Fitting a minibinder to a charged patch of loops

A surface that mixes charged and nonpolar side chains sets a binder two tasks: covering the nonpolar parts and supplying partners for the polar groups it takes out of water. This site on phosphoribosylglycinamide formyltransferase from Lactobacillaceae is such a surface. It consists mostly of loops, with lysines and arginines among acids, isoleucines and a methionine.

The target sequence: MSNKQLKSDKLPVAIFASGNGTNFDAIAEADLPIDIKLLVCDHHDAFVVQRAESKNVEVLIAELHKGEKRAIREGRILEELKKKGVQVIILAGYMRIVGETLLNAYPNKIINIHPALLPSFPGKQGILDAYNAGVDKTGVTIHFVDSGIDSGQIIAQEEVFRKEGDSLADLENRIHDVEHQLYPRTILQLIEKGVI

The starting binder, 85 residues long: SLRYYVEDGRAVLRLGDYTVEVDLEGDGPAVARANDGRIFRSADELEAHFYRRLGDRLDRESEYYLDPVLYLLERAQKRRAEARR

Predicted structure:
Amino acid sequence: MSNKQLKSDKLPVAIFASGNGTNFDAIAEADLPIDIKLLVCDHHDAFVVQRAESKNVEVLIAELHKGEKRAIREGRILEELKKKGVQVIILAGYMRIVGETLLNAYPNKIINIHPALLPSFPGKQGILDAYNAGVDKTGVTIHFVDSGIDSGQIIAQEEVFRKEGDSLADLENRIHDVEHQLYPRTILQLIEKGVI
Amino acid sequence: SLRYYVEDGRAVLRLGDYTVEVDLEGDGPAVARANDGRIFRSADELEAHFYRRLGDRLDRESEYYLDPVLYLLERAQKRRAEARR
């Protein structure tokens, strides 16, 4: 047996998240041909931890401690991913940079979702930046993760239109609704094509 | 609050009027340069500086804006060290 489990045709994955975890729920509830081996979270008090526990998904809390080298933290994560046979990393609201340790271990096997029409509005405030710029169109981008920030190969995009009278919260909710449909659909497509 | 952006081949970390920049595209020494003249020669040095500057006000969101600049500094240093070989 090489790197695949012979007792299941489900793809062993880990989901990384930092916050509320609504994309984790969308993925977990979509009946995808995946086996979620681990939820990796960088904060013990993030709500996604409760979501994972409620679905009997094992949680790894990988906090970055003051003074700790980021590569050492990623080494601990990598050790657990290998023990669980994880083949693909799905970033779903993960707010930390994925560093060289994980990038080198999972080449072309790390995917991310970003709430903008990349390359427009990269970075941590993509929704707010689009809202403040007054654009009538933004979106959601799913892409492979490389050594850049939000710069990997685009896998899928969907446009999200700003409606007259939208508050920031209205736009955020609309973007999140699109994310919850697009991400599970894109993951399925990648599996069916044998890309992941 | 702490903010991060990239412009003109530079990563910029901003806290109010205080800025720290990393040149991502140059071939000189990869360092972080503050607008007060201070130079940081490692990501650890830069991080320690911001922990001192923010103290108890360093929060989760601030870390998320600090992390990209620390990462890009280390990457630039590694890339330029490898190019010199």

The structures here are models, so every effect on binding is a prediction, not a measurement. The binder's second helix makes most of the starting contacts, while its first helix meets the target's K66, K69 and R70. Each step alters the template, meaning the best design so far, and is judged against it.

What does P68D do in the binder's second helix? It is predicted to be advantageous. Proline rests against the target's I97, and aspartate keeps that contact while adding a salt bridge to the target's K124. The new charge pair may explain the gain, as may relieving a helix of proline, though several neighboring contacts also change. P68D enters the template.

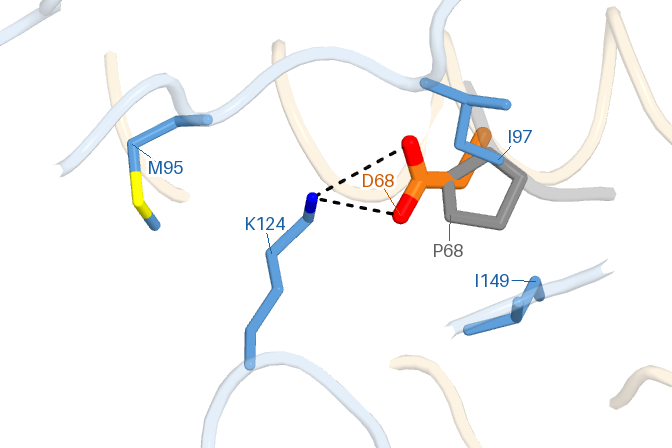
P68D near the target's I97 and K124, with the old side chain gray, the new one orange and target residues blue. Dashes in these pictures mark polar contacts in a single prediction; the discussion ignores those that don't recur across predictions.

How does the same helix take Y64F? The calculation disfavors it. The binder's tyrosine hydrogen bonds to the target's D42 and H43 and lies against M95, R96 and K124. Phenylalanine keeps most of the packing but neither bond, suggesting that the hydroxyl is useful in this pose.

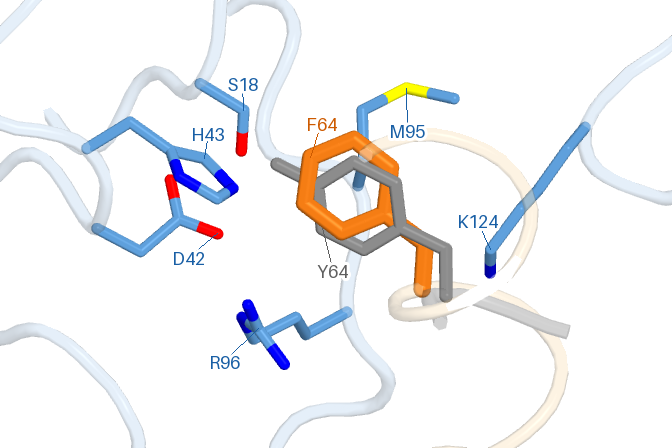
Y64F among the target's D42, H43, M95 and R96.

What about R60Q, one turn earlier? This is expected to hurt. Arginine leans on the target's H43 and pairs with its D45, whereas glutamine only grazes H43 and the target's E63. Losing the charge pair is a plausible cost, although contacts rearrange elsewhere too.

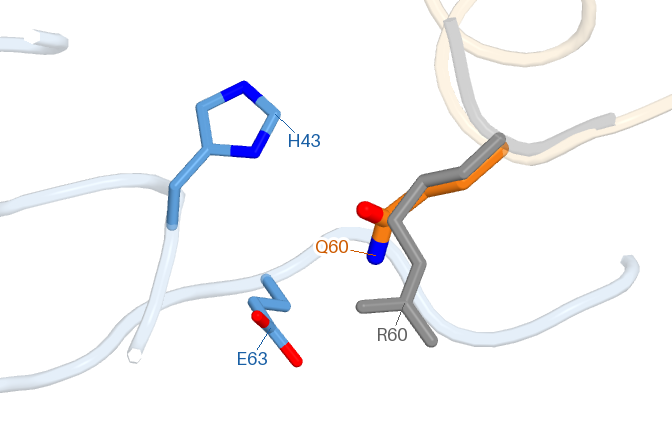
R60Q near the target's H43 and E63, with the old binder overlaid on the new pose.

How does Y64E fare? It is predicted to be damaging. Glutamate still hydrogen bonds to the target's H43 and touches R96, but it gives up the ring's contacts with M95 and K124. It also brings a negative charge close to the target's D42, probably an unwelcome pairing.

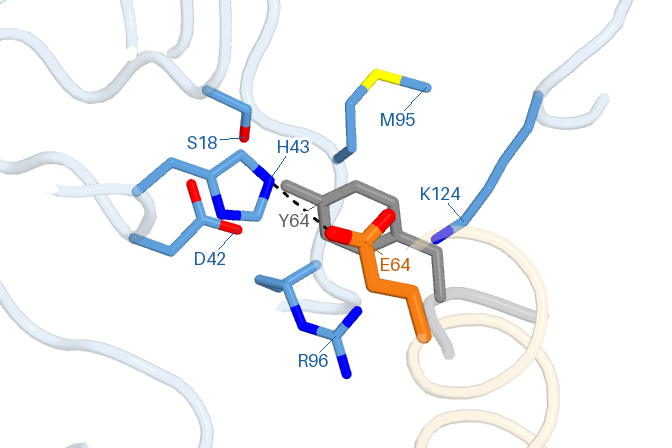
Y64E beside the target's D42, H43 and R96.

What happens with Y51R in the binder's first helix? The substitution is predicted to be harmful. Tyrosine lies against the target's K66, while arginine scarcely reaches K66 or G67. Several polar contacts elsewhere change partners or disappear.

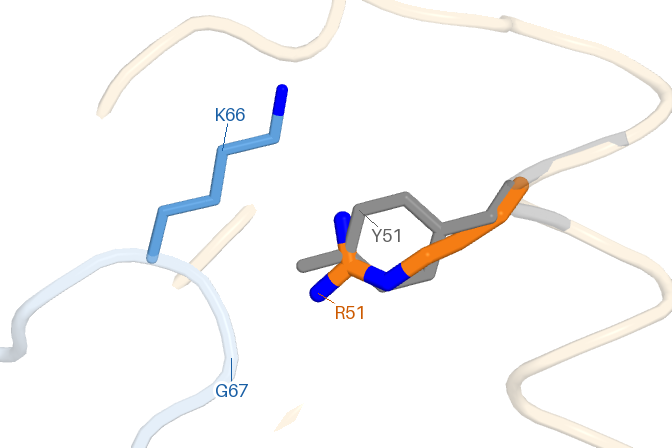
Y51R near the target's K66 and G67, with the old binder superimposed on the new pose.

And Y51A? It is predicted to be tolerated, with about the same result as the template, which keeps its tyrosine. Alanine makes no lasting contact with the target, so the ring's contact with K66 seems dispensable. Arginine's penalty may therefore come from adding positive charge near lysines, or from the accompanying rearrangement.

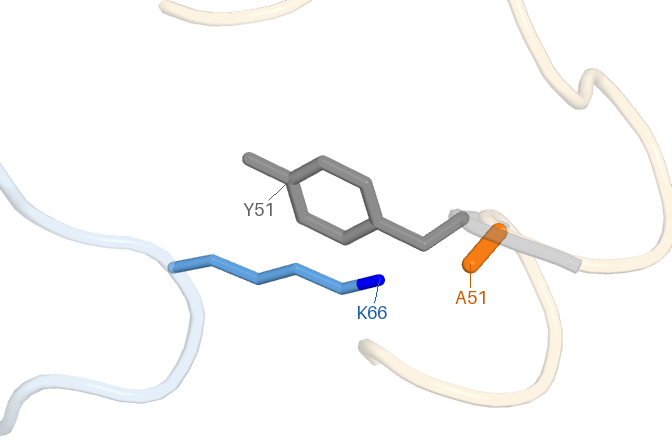
Y51A opposite the target's K66.

What does Y64K bring to the second helix? It is expected to hurt. Lysine forms a salt bridge with the target's D42, keeps a hydrogen bond to H43 and touches M95 and R96, but loses the contact with K124. With both charges and phenylalanine falling short, this pose appears to prefer a ring and a hydroxyl together.

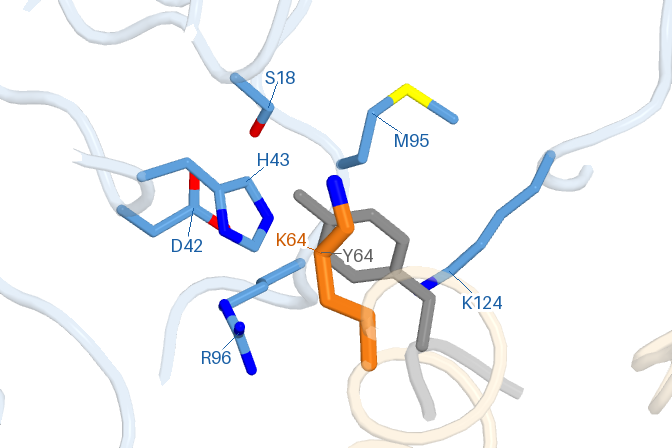
Y64K among the target's D42, H43, M95 and R96.

Farther along that helix, what is the effect of Y71D? It is disfavored by the calculation. The binder's tyrosine spans the target's R70, I97 and G99, and the short aspartate touches only R70. Covering this surface seems to be worth more than placing an acid near the arginine.

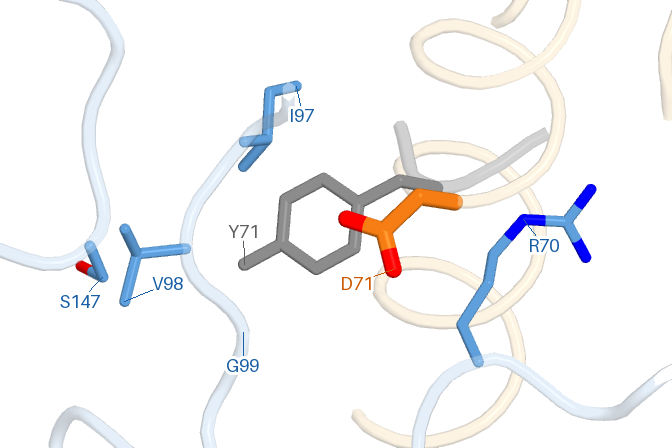
Y71D facing the target's R70, I97 and G99.

How does R60F compare with the template? It is predicted to be harmful. Phenylalanine preserves the contact with the target's H43 but cannot pair with D45. Glutamine lost that salt bridge too, which supports the idea that the charge matters in this arrangement.

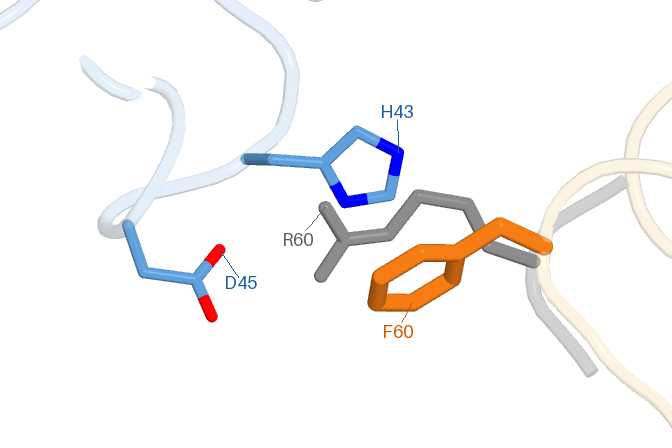
R60F beside the target's H43 and D45.

What happens when E63L, Y64F and Y65E enter the second helix together? The combination is predicted to be helpful, and the binder shifts on the target. Its position 63 trades a salt bridge with the target's R96 for a leucine contact with K66. Position 65 gives up a hydrogen bond to the target's Q125, and its glutamate pairs with both R96 and K124.

The binder's F64 now nestles among the target's D42, H43, E63, L64, R73 and R96, and its backbone hydrogen bonds to R96. Y64F was disfavored alone, so its value seems to depend on its surroundings, but no single substitution can take the credit. All three join the template.

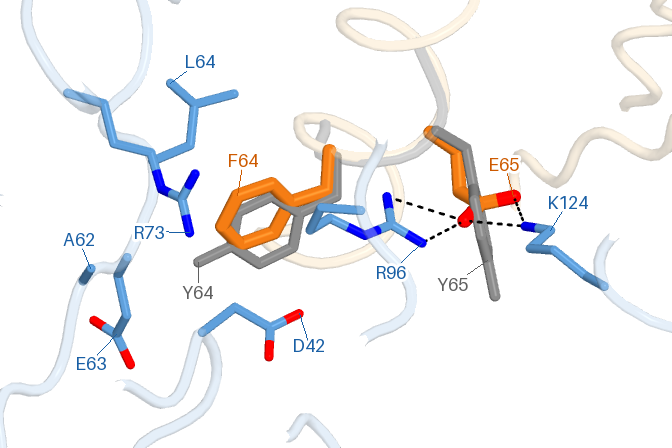
Y64F and Y65E near the target's D42, L64, R73, R96 and K124, with the old binder overlaid on the new pose.

What comes of combining L63E, F64Y and D67E in that helix? The set is predicted to be damaging. The binder's E63 only brushes the target's K66, where leucine sat against it. Tyrosine adds hydrogen bonds to the backbone of the target's D42 and L64 but loses contact with its E63 and R73. The longer acid at 67 still pairs with the target's R70, while the binder's D68 loses a hydrogen bond to the backbone of I97. Poorer packing may outweigh the new bonds, though the three effects cannot be separated.

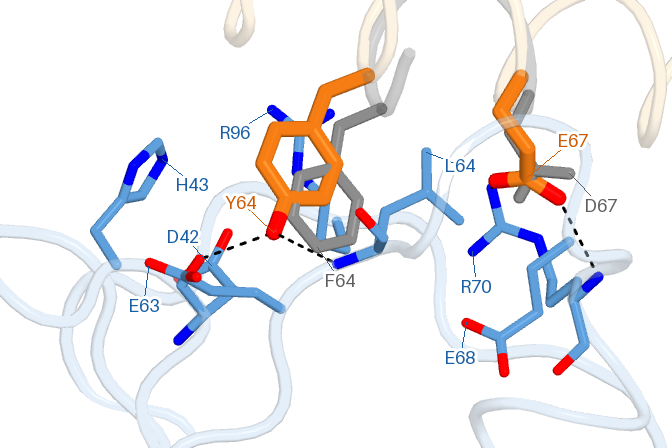
F64Y and D67E near the target's D42, H43, L64 and R70.

Does E61Q, also in the second helix, make a difference? It is predicted to be harmless, with no clear gain, so the template stands. Glutamine touches and hydrogen bonds to the target's H43 as glutamate does, but drops a salt bridge to R96. That bridge appears to add little, perhaps because the binder's E65 and D68 also engage R96.

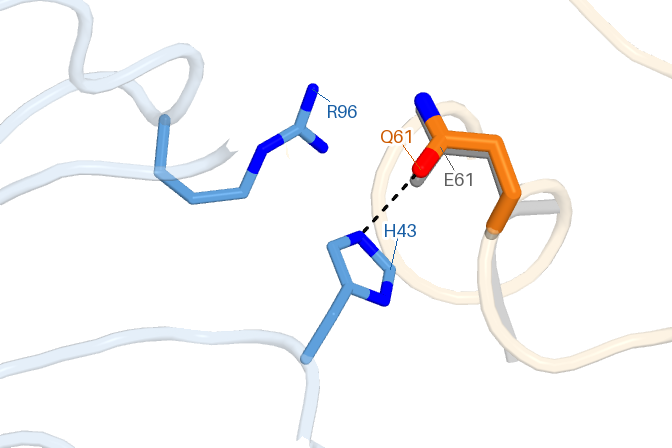
E61Q beside the target's H43 and R96.

What does L72Y do farther down the helix? It is expected to hurt badly. Both side chains touch the target's I97 and I149, and the binder's D68 loses its hydrogen bond to the I97 backbone. A larger, more polar ring may fit poorly against the isoleucines, but the contacts do not fully explain so large a penalty.

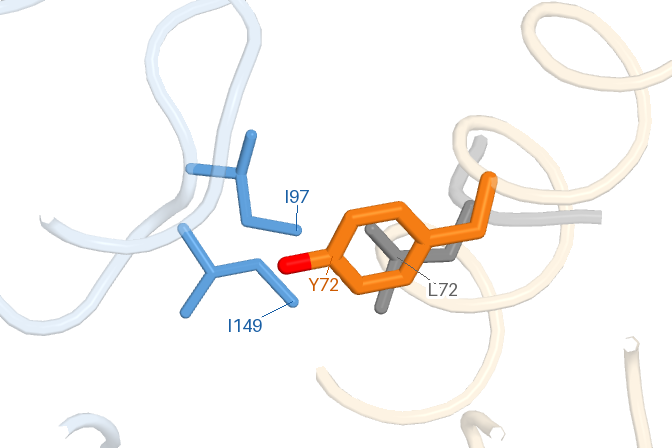
L72Y against the target's I97 and I149.

How about Y4F, in the binder's first strand? It is predicted to be tolerated, with essentially no change. Phenylalanine stays against the target's K124 and also reaches I97, while the binder's Y51 stops packing against G67. The hydroxyl seems unnecessary, but the template retains Y4.

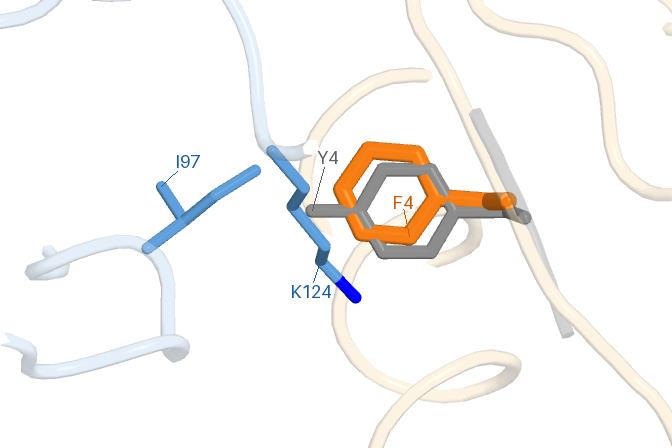
Y4F near the target's I97 and K124.

What follows from F64I, D67L and L72F together? They are predicted to be severely damaging, and the model no longer places the binder with confidence. The substitutions remove the ring nestled beside the target's H43, the acid paired with R70 and the leucine against I97 and I149. Any of these could contribute, and without a reliable pose the new contacts cannot be read.

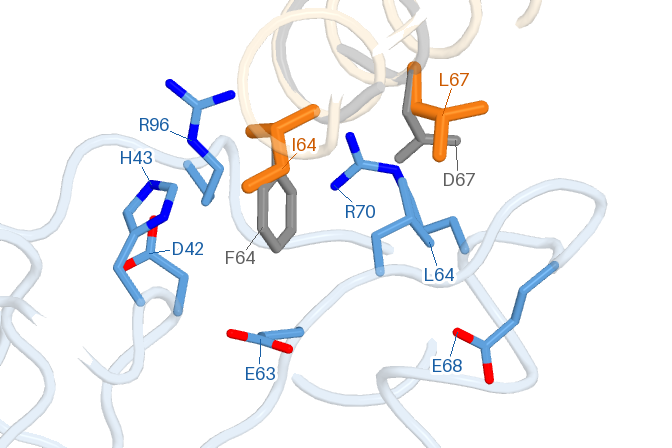
F64I and D67L near the target's H43, L64, R70 and R96, with the variant laid over the earlier design's pose.

What about D68Y on its own? The calculation strongly disfavors it, and again the binder's placement is uncertain. In the template, this aspartate pairs with the target's R70 and R96, touches I97 and hydrogen bonds to its backbone. A bulky, neutral tyrosine cannot form those salt bridges and may also crowd the site.

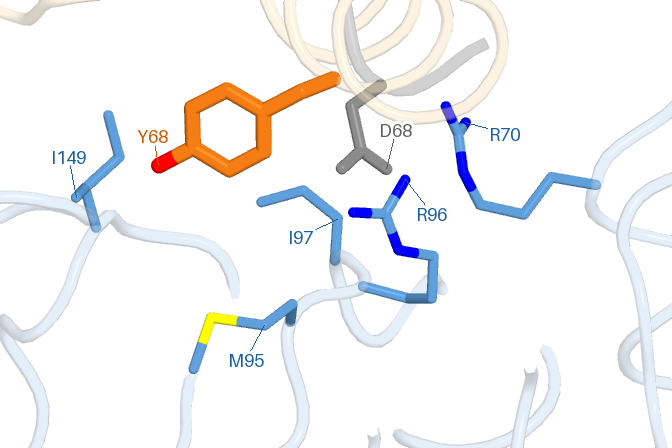
D68Y near the target's R70, R96 and I97.

How is E61H received? It is predicted to be harmless but brings no real advantage, and the template keeps E61. Histidine rests on the target's H43 without the glutamate's hydrogen bond or its salt bridge to R96. Like the glutamine result, this suggests a permissive position.

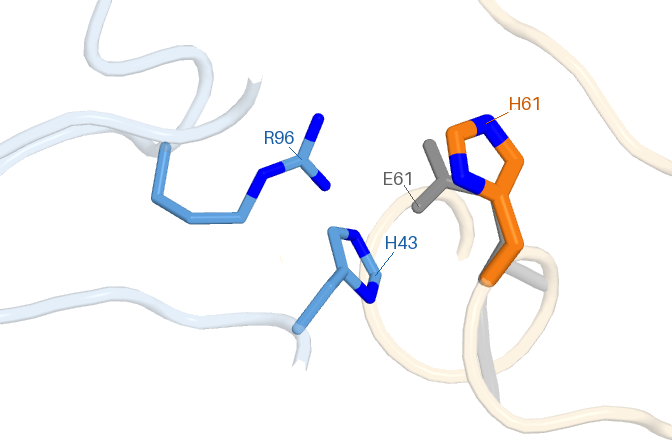
E61H next to the target's H43 and R96.

What does R60Q do in the current template? This time it is expected to help, and it is carried forward. Since the binder shifted, its arginine has paired with the target's E63 instead of D45. Glutamine keeps touching E63 and replaces the salt bridge with a hydrogen bond to the backbone of the target's L64. That bond was absent in the earlier R60Q variant, which may explain the opposite outcome.

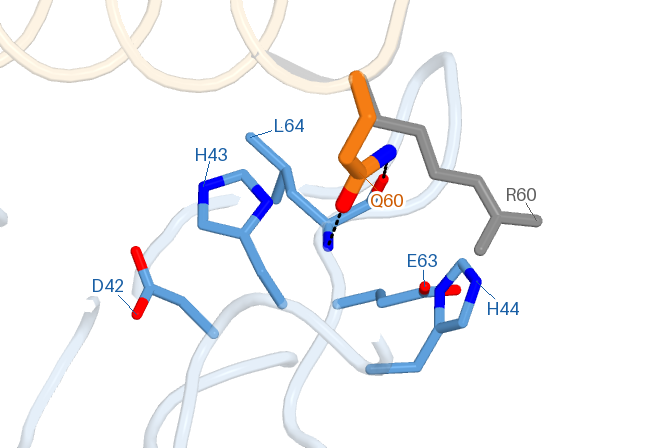
R60Q near the target's E63 and L64.

The best design overall carries R60Q, E63L, Y64F, Y65E and P68D. It is predicted to be far better than the starting binder, and its interface is modeled with confidence.

The final sequence: SLRYYVEDGRAVLRLGDYTVEVDLEGDGPAVARANDGRIFRSADELEAHFYRRLGDRLDQESLFELDDVLYLLERAQKRRAEARR

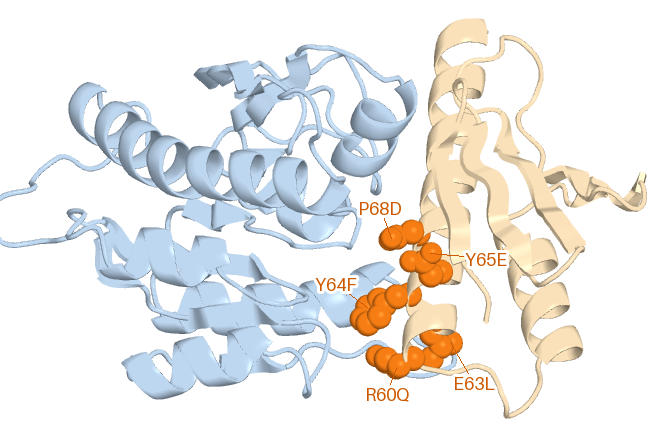
The final complex, with the target pale blue, the binder pale orange and side chains that differ from the start as orange spheres.

The predictions favor a binder that meets the target's R70, R96 and K124 with acids on one helix. The evidence is clearest for aspartate at binder position 68, accompanied by E65 and D67. Around these charges they favor packing: an aromatic ring at 64, tyrosine at 71 across the target's R70, I97 and G99, and leucine at 72 against I97 and I149. In the final pose, F64 comes with L63 and E65, and glutamine at 60 reaches the target's backbone.

Binder positions 4 and 61 tolerate the changes tried, and 51 accepts alanine in the earlier pose. The calculations argue against tyrosine at 68 or 72, aspartate at 71 and, as tested in the earlier pose, arginine at 51 or either charge at 64. Preferences at 60 and 64 appear to depend on how the binder sits, so they deserve another look whenever it moves.